Scientist: The target is a bacterial PD(D/E)XK endonuclease domain-containing protein.

Target sequence: MPGSNYVGKAGHLAVMSELALRGYNVAMPEIDIGDDVFVVNDATGAMWRVQVKTSRARRQKSSYRYQFRARLSSITTAQTPGLHFVFVMRAAERWRYAVIDRSVLNNYRTANNIGTLSGGYLQLPMTLHDDGRLVASRLDLTHHLEDWARWQVL

Starting minibinder: DDDDDDSPKFRGVRKQLKKILSDPKVRKFQERKAKKQGMSVNDALKTKKGMLELIKIYEELADKEEQ

Here is the predicted structure of the unmutated complex.
Amino acid sequence: MPGSNYVGKAGHLAVMSELALRGYNVAMPEIDIGDDVFVVNDATGAMWRVQVKTSRARRQKSSYRYQFRARLSSITTAQTPGLHFVFVMRAAERWRYAVIDRSVLNNYRTANNIGTLSGGYLQLPMTLHDDGRLVASRLDLTHHLEDWARWQVL
Amino acid sequence: DDDDDDSPKFRGVRKQLKKILSDPKVRKFQERKAKKQGMSVNDALKTKKGMLELIKIYEELADKEEQ
């Protein structure tokens, strides 16, 4: 359990700093029921929830492999304000981020069979190829990489 | 320092950093690494640049603990 404490907190801090650098107001909920960060766009007043999932790389011949899991109930339950997942991919001295709306992830699950259900969690391996492609369960997720701009219009 | 060194947007980052630094093992590691870079942890917490550096140091700790 000590290892998950450090790695998860590091990813959480990394995401908070990325959002603060982009001018968002970030807050941590006092009640820890799965939402790691609340984000407010002070210019528009829009607010949304964020869950951060962090994975360390396993190096392969031409790619990095990551393993994520997310509680199925978080993926299937619509909330107001809405939920986004940020999947944080740690490799050497680099962070990569996949920014995925809950409803989009749920659609990948139901329509495209992304991941594997086990014990109430979606097990979600992702492969980041050296050529820049992000793939999970044969789905091309590259357009989710560093997709922070999606939040500027919320 | 620039105008963003004490930015309100980084108050959440600072709060979270202070929380992890309450662990003596984390604090000791952070102080040792920060000293090698010519800064104290308390001074680093005052600026955006310093906090980003503390985050990098915490990432190193996380990498070591997984070995």

Colleague: Every structure and effect on binding here is a computed estimate, presumably reasonable but not measured.

Scientist: The first candidate makes two changes in the binder's fourth helix, Leu52→Gln and Glu65→Phe. Leu52 rests against target Leu21, and Glu65 against target Tyr6. Does the pair weaken binding?

Colleague: Yes, it is predicted to be far weaker, with no reliable bound arrangement. A polar amide may be a poor partner for Leu21, though either change could be responsible.

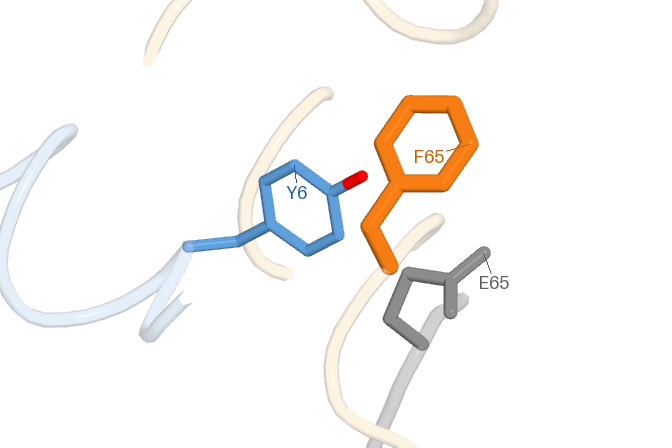
Glu65→Phe beside target Tyr6, with the old side chain gray, the new one orange and target residues blue. The close-ups each come from a single predicted structure, whose polar contacts are dashed; a bond that most other predictions lack is treated as absent in the text.

Scientist: Take Val13→Met with Leu52→Asn. Binder Val13, in the first helix, touches target Met16, and Leu52 meets target Leu21. Does this bind more tightly than the incumbent?

Colleague: No, predicted binding is much weaker, and the binder has no clear placement. Both polar replacements for Leu52 accompany large losses, suggesting a need for a hydrophobic residue, but neither comes alone.

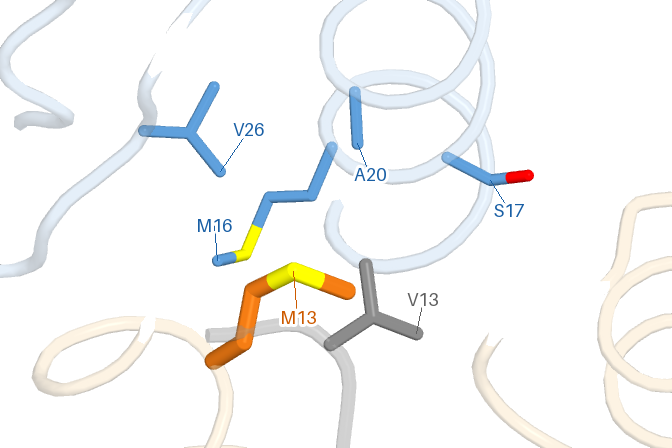
Val13→Met with target Met16, Ser17, Ala20 and Val26.

Scientist: In the fourth helix, Lys48 lies against target Leu21, and Asp63 forms salt bridges with target Arg56 and Arg90. Do Lys48→Val and Asp63→Glu cost us anything?

Colleague: Yes, a great deal of predicted binding, and no dependable complex emerges. Glutamate keeps the charge but reaches farther, while valine is shorter than lysine and less suited to a helix. Either could upset the fit.

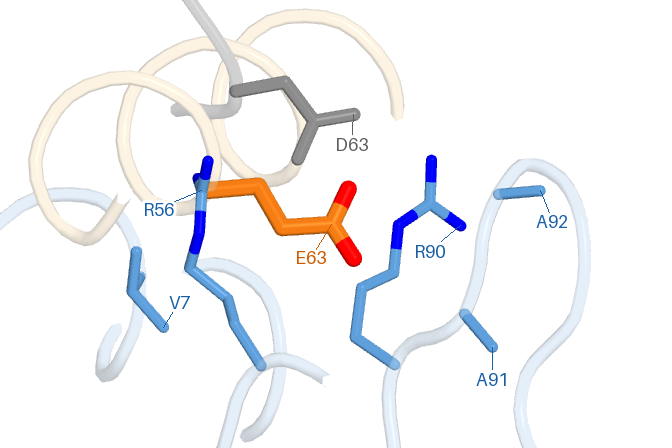
Asp63→Glu, overlaid on the earlier design's pose, near target Arg56 and Arg90.

Scientist: How do you rate Leu17→Val with Leu61→Val? Binder Leu17 contacts target Leu13, and binder Leu61 contacts target Tyr6.

Colleague: Most likely very harmful, as the prediction finds no convincing way to dock it. The shorter, beta-branched valines may leave gaps or destabilize their helices.

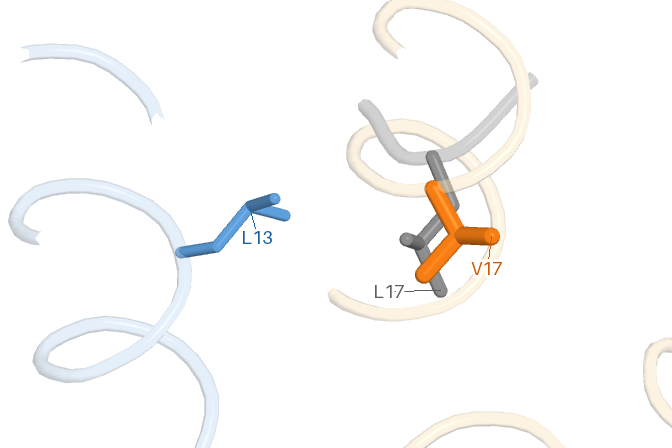
Leu17→Val, overlaid on the earlier design's pose, beside target Leu13.

Scientist: Glu59, in the fourth helix, lies against target Arg90 and Trp95, making a salt bridge to the first and a hydrogen bond to the second. Does Glu59→Ala weaken binding?

Colleague: No, it is predicted to strengthen it greatly, and this becomes the incumbent. Ala59 keeps only the packing against Trp95, and binder Gln16 loses touch with target Leu13. Those losses don't explain a gain. Perhaps confining a charged group there costs more than its bonds repay, and small, helix-favoring alanine sits more easily.

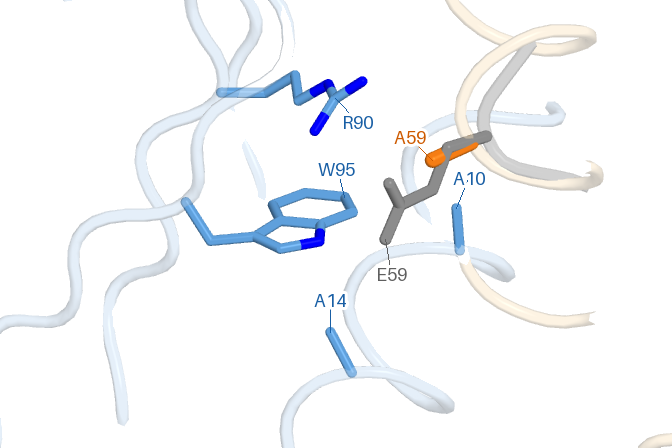
Glu59→Ala among target Ala10, Ala14, Arg90 and Trp95.

Scientist: On that helix, Ile55 touches target Leu13, and Tyr58 lies across target Tyr6, Lys9, Ala10 and Leu13. With Ile55→Val and Tyr58→Phe, is binding tighter than the incumbent's?

Colleague: Yes, it is predicted to be tighter, so both carry forward. Each keeps its partners, and binder Asp23 gains a hydrogen bond to target Tyr6. Shedding a methyl and a hydroxyl may let the helix settle onto this largely nonpolar patch, though the credit can't be divided.

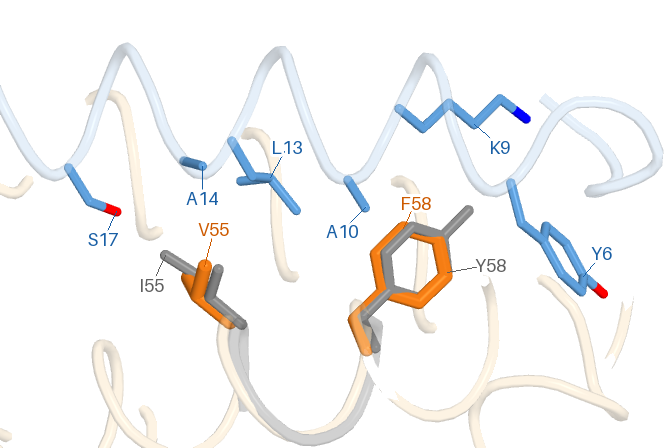
Tyr58→Phe and Ile55→Val with target Tyr6, Lys9, Ala10, Leu13, Ala14 and Ser17.

Scientist: Next come Leu17→Lys, Lys19→Leu and Asp63→Tyr. Leu17 meets target Leu13, Lys19 has no lasting target contact, and Asp63 now pairs with target Arg90. Is there a cost?

Colleague: Yes, a large predicted loss, without a trustworthy bound structure. Putting a charge at a hydrophobic contact and removing the acid from a salt bridge are both plausible causes.

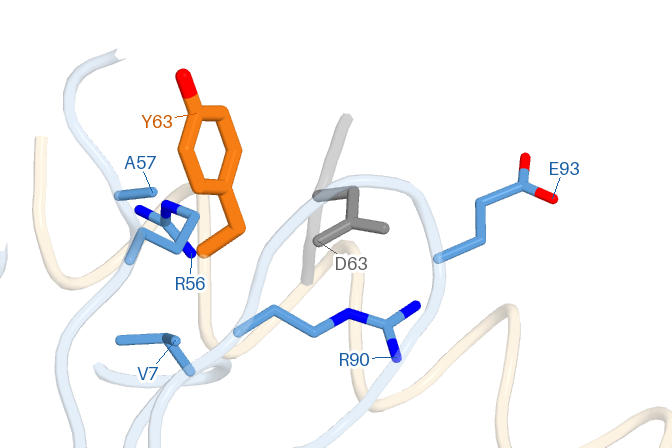
Asp63→Tyr, overlaid on the earlier design's pose, near target Arg56, Arg90 and Glu93.

Scientist: Rate Asp63→Lys alone, again replacing the salt-bridge partner of target Arg90.

Colleague: Very harmful, by the prediction. Lys63 still lies against Arg90, but now positive faces positive. Binder Glu66 picks up a salt bridge to that arginine, apparently without compensating. This single change points to a real preference for the aspartate, probably owing partly to its charge.

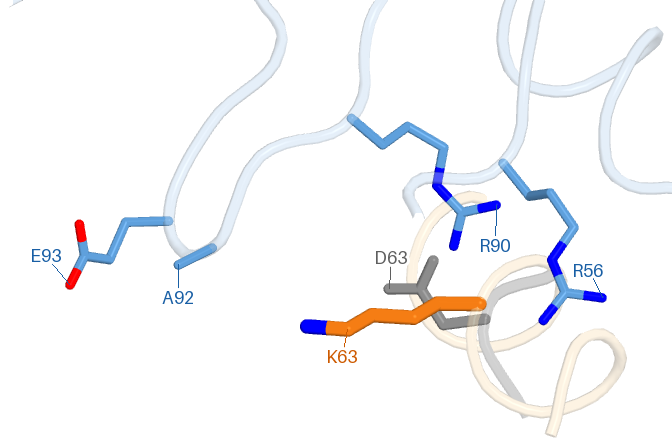
Asp63→Lys with target Arg56, Arg90, Ala92 and Glu93.

Scientist: The binder's Lys9, in the loop before the first helix, touches target Gly23 and hydrogen-bonds to its backbone. Does Lys9→Ile make a weaker binder?

Colleague: No, predicted binding is about the same, and the incumbent stays. Ile9 gives up the hydrogen bond but lies along target Gly23, Tyr24 and Asn25, while binder Phe58 loses contact with target Leu13. The added packing may offset those losses.

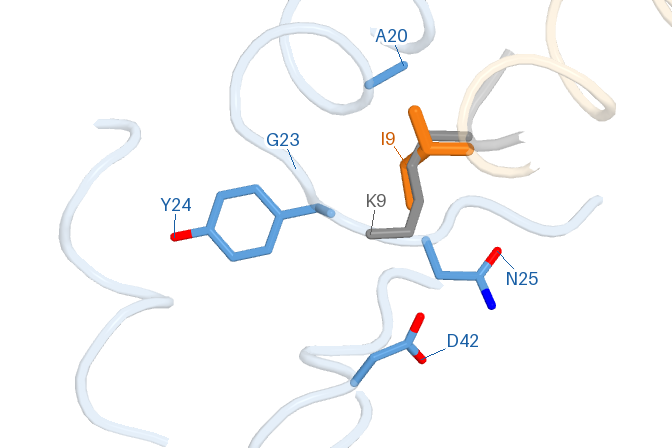
Lys9→Ile with target Ala20, Gly23, Tyr24, Asn25 and Asp42.

Scientist: Its loop neighbor Phe10 covers target Ala20 and Leu21. Does Phe10→Val bind more tightly than the incumbent?

Colleague: No, it is expected to bind far more weakly, and its position on the target becomes uncertain. Valine is hydrophobic too, but probably too small to cover that patch. Since nothing else changes, Phe10 looks like an anchor.

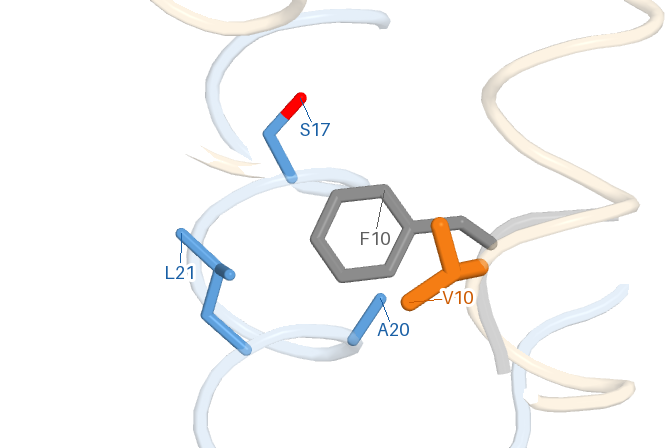
Phe10→Val with target Ser17, Ala20 and Leu21.

Scientist: Binder Val55 sits against target Leu13, and Ala59 against target Trp95. Do Val55→Asp and Ala59→Val cost any binding?

Colleague: Yes, predicted binding falls sharply, leaving no credible docked form. Aspartate would bring a charge against a leucine, and valine may crowd the tryptophan. Either might be enough.

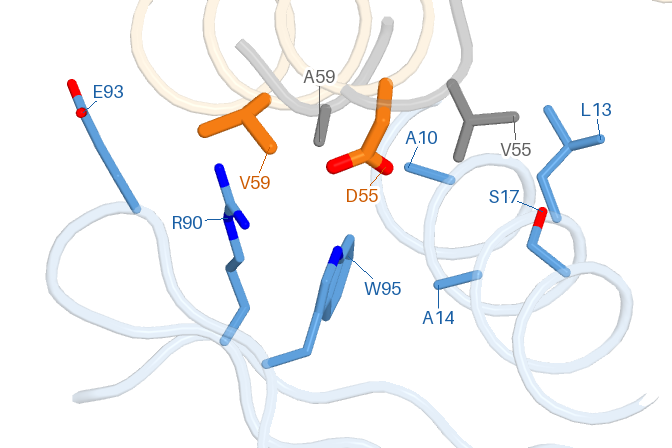
Val55→Asp and Ala59→Val, overlaid on the earlier design's pose, near target Leu13, Arg90 and Trp95.

Scientist: How would you rate Lys19→Arg, Phe58→Leu and Leu61→Phe? Lys19 has no steady partner, Phe58 spans target Tyr6, Lys9, Ala10 and Leu13, and Leu61 touches Tyr6.

Colleague: Most likely neutral in the prediction, so none is kept. Arg19 stays free, Leu58 retains only Ala10, and Phe61 meets Tyr6, while binder Val55 gains target Ala14. A ring at 61 may make up for the one lost at 58.

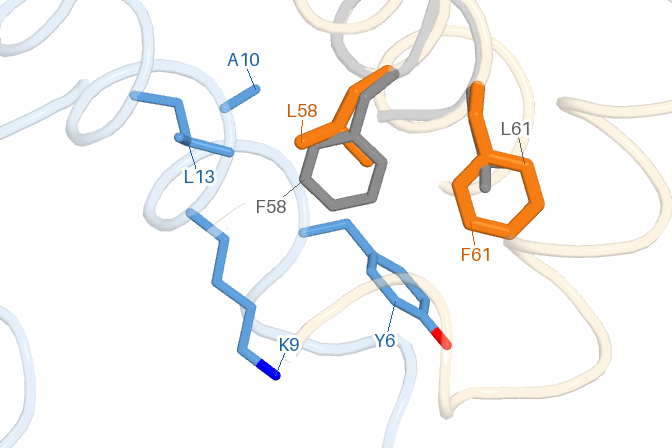
Phe58→Leu and Leu61→Phe with target Tyr6, Lys9, Ala10 and Leu13.

Scientist: Consider Asp23→Glu, Phe58→Gln and Ala62→Gln. Asp23, in a binder loop, hydrogen-bonds to target Tyr6, Phe58 covers the patch from Tyr6 to Leu13, and Ala62 touches target Tyr6 and Val7. Is binding weaker?

Colleague: Yes, far weaker as modelled, despite new hydrogen bonds. Gln58 bonds to the target backbone at Tyr6 and Val7, and Gln62 at Ala10. But Glu23 merely rests against Tyr6, and binder Leu61 and Glu65 lose that ring. The polar bonds seem a poor exchange for the original nonpolar fit.

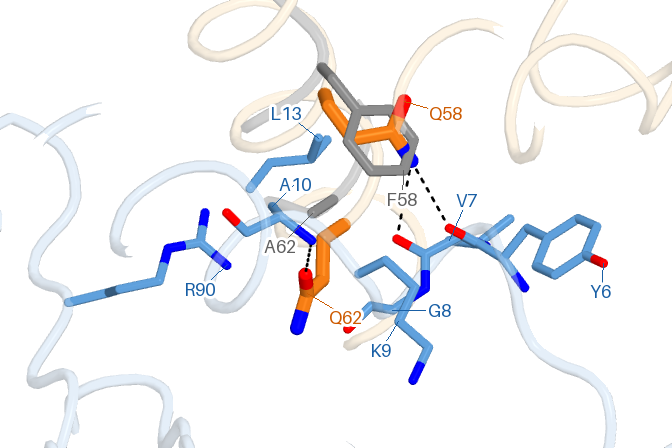
Ala62→Gln and Phe58→Gln near target Tyr6, Val7, Gly8, Ala10 and Leu13.

Scientist: Now Gln16→Arg, Ala59→Arg and Asp63→Ala. Gln16, in the first helix, touches target Leu13, Met16 and Met28. Ala59 meets target Trp95, and Asp63 pairs with target Arg90. Does this bind more tightly than the incumbent?

Colleague: No, predicted binding is much weaker, with no well-defined complex. One arginine would face a hydrophobic surface, and the other would add positive charge near Arg90 just as the aspartate disappears. Any of these could contribute.

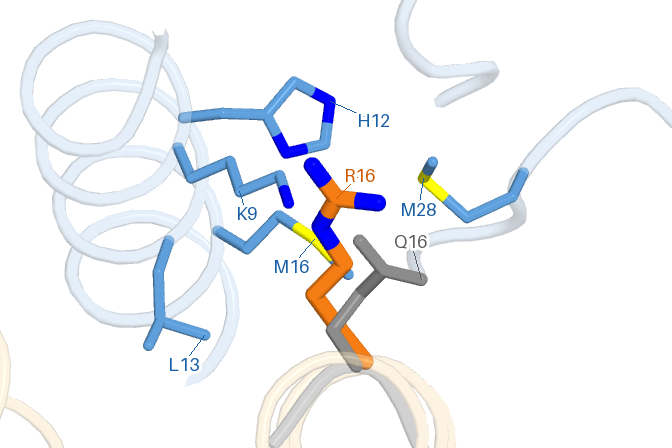
Gln16→Arg with target Lys9, His12, Leu13, Met16 and Met28.

Scientist: Binder Val13 touches target Met16, Lys19 has no regular partner, and Asp23 bonds to target Tyr6. Do we lose anything with Val13→Phe, Lys19→Ser and Asp23→Ser?

Colleague: Yes, the predicted loss is large. Phe13 reaches target Leu13 as well as Met16, but binder Phe10 loses target Leu21. Ser23 only grazes Tyr6, and Ser19 remains unengaged. The bulky ring may displace the Phe10 anchor, though the missing hydrogen bond could matter too.

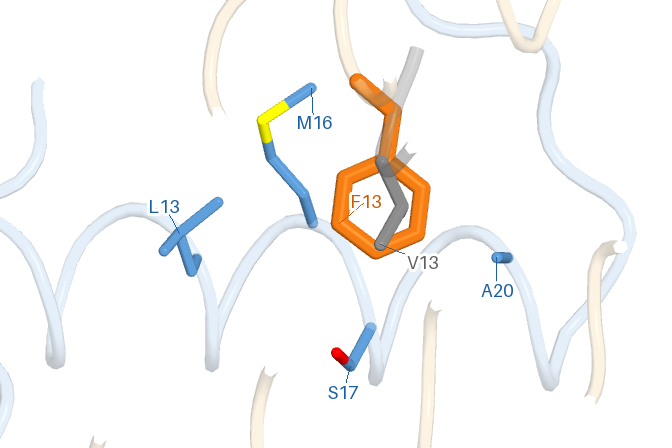
Val13→Phe with target Leu13, Met16, Ser17 and Ala20.

Scientist: Rate Lys9→Arg, Gln16→Leu and Glu66→Ala. Binder Lys9 bonds to the backbone of target Gly23, and Gln16 touches target Leu13, Met16 and Met28. Glu66, near the binder's C-terminus, forms a salt bridge with target Arg56.

Colleague: Most likely beneficial: predicted binding improves, and this becomes the incumbent. Arg9 keeps the backbone bond and adds a salt bridge to target Asp42. Leu16 nestles against target His12, Leu13 and Met28, and binder Lys15 gains contact with Met28. Ala66 still touches Arg56, without the salt bridge. Arginine's reach and leucine's nonpolar surface may both help, but neither is tested alone.

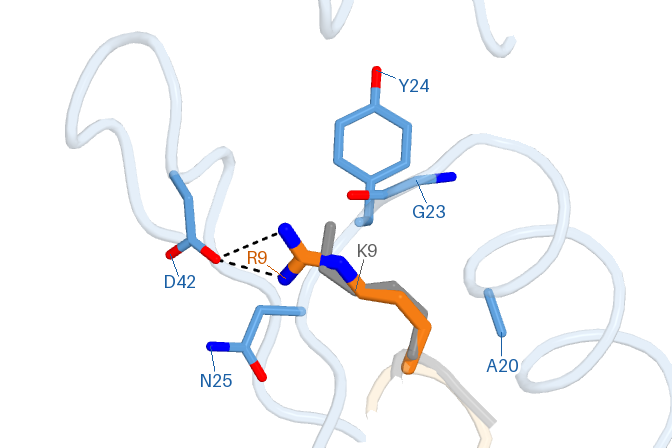
Lys9→Arg with target Ala20, Gly23, Tyr24, Asn25 and Asp42.

Scientist: Lys36, in the binder's second helix, makes no consistent contact with the target. Does Lys36→Ala weaken binding?

Colleague: No, predicted binding is essentially unchanged, and the incumbent stands. Ala36 has no steady partner either, so the position probably matters little to the interface.

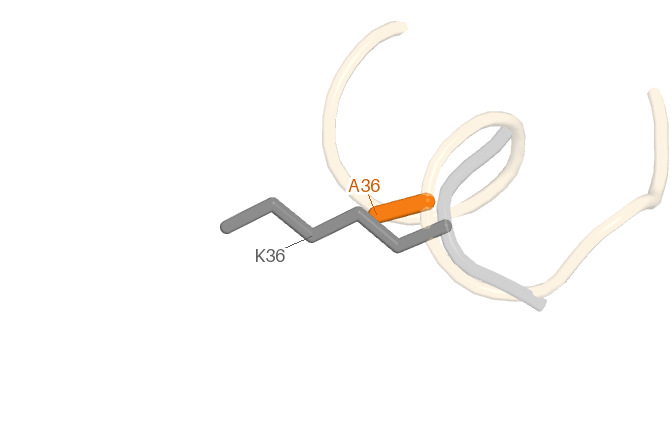
Lys36→Ala, with no target residue near enough to draw.

Scientist: Take Gly12→Asn, Leu17→Tyr and Phe58→Ile. Gly12, in the first helix, just brushes target Met16, Val26 and Met28. Leu17 meets target Leu13, and Phe58 spans target Tyr6, Lys9, Ala10 and Leu13. Is this tighter than the incumbent?

Colleague: No, it is predicted to be far weaker. Asn12 hydrogen-bonds to the Val26 backbone and Tyr17 keeps Leu13, but Ile58 holds only Ala10, and binder Arg9 loses its salt bridge to target Asp42. Added bulk may shift the first helix. Leucine at 58 shows the same reduced contact without a penalty, but it has Phe61 beside it, which this candidate lacks.

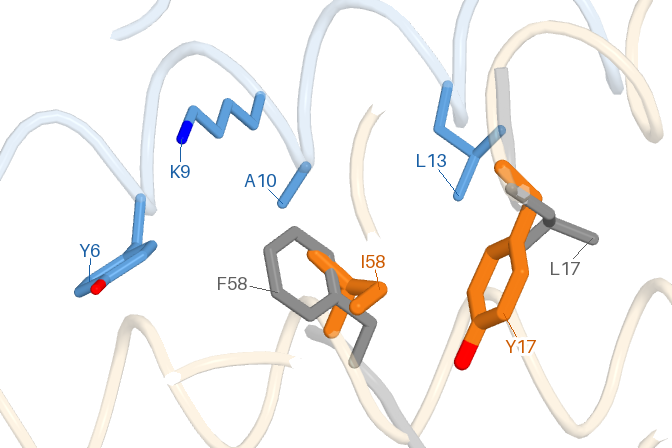
Phe58→Ile and Leu17→Tyr with target Tyr6, Lys9, Ala10 and Leu13.

Scientist: Ser7, in the binder's N-terminal loop, has no persistent target contact. Does Ser7→Leu cost us anything?

Colleague: No, predicted binding holds about level, so the change isn't adopted. Leu7 finds no stable partner, and a hydrophobic side chain presumably adds little without a surface to cover.

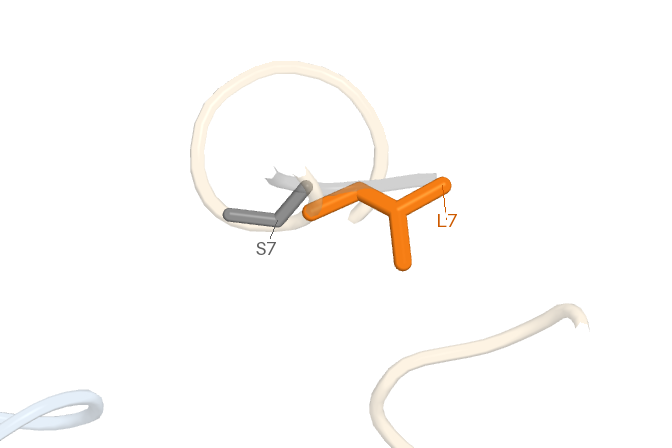
Ser7→Leu, with no target residue close enough to show.

Scientist: Which design comes out best overall?

Colleague: The one carrying Lys9→Arg, Gln16→Leu, Ile55→Val, Tyr58→Phe, Glu59→Ala and Glu66→Ala. It is predicted to bind far better than the starting design, with a confidently modelled interface.

Final sequence: DDDDDDSPRFRGVRKLLKKILSDPKVRKFQERKAKKQGMSVNDALKTKKGMLELVKIFAELADKEAQ

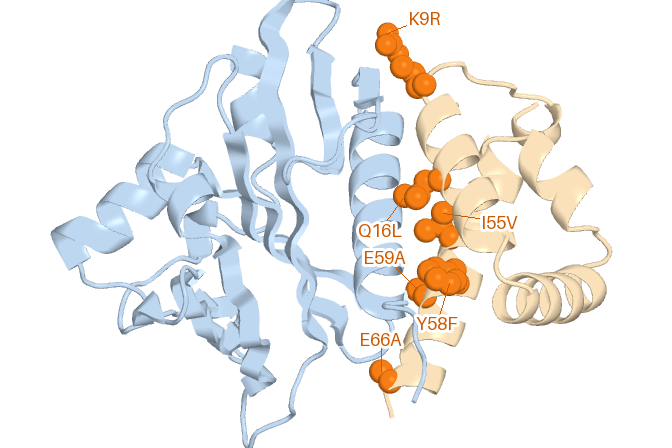
The whole final complex, with the target pale blue, the binder pale orange and side chains that differ from the start as orange spheres.

Scientist: So what does this target want from a binder?

Colleague: The predictions favor a close, mostly hydrophobic fit along the target helix from Tyr6 to Leu21. Binder Phe10 covers Ala20 and Leu21, and Leu52 joins it at Leu21. Leu16, Leu17, Val55 and Phe58 gather around target Leu13, with compact Val13 against target Met16. Target Tyr6 seems to prefer a binder ring nearby, at 58 or possibly 61, along with a small Ala62.

Around that core, they favor alanine at binder position 59 against target Trp95, and aspartate at 63 facing target Arg90. Binder Asp23 bonds to target Tyr6 and Arg9 to target Asp42, although position 9 also tolerates isoleucine.

The clearest things to avoid are shrinking binder Phe10, reversing the charge at 63 and restoring glutamate at 59, since single changes isolate those effects. Combined changes also argue against polar residues at 17, 52, 55 and 58, and extra bulk at 12, 13 and 62. Added hydrogen bonds or salt bridges bring no assured gain in predicted binding, especially when they come at the expense of packing.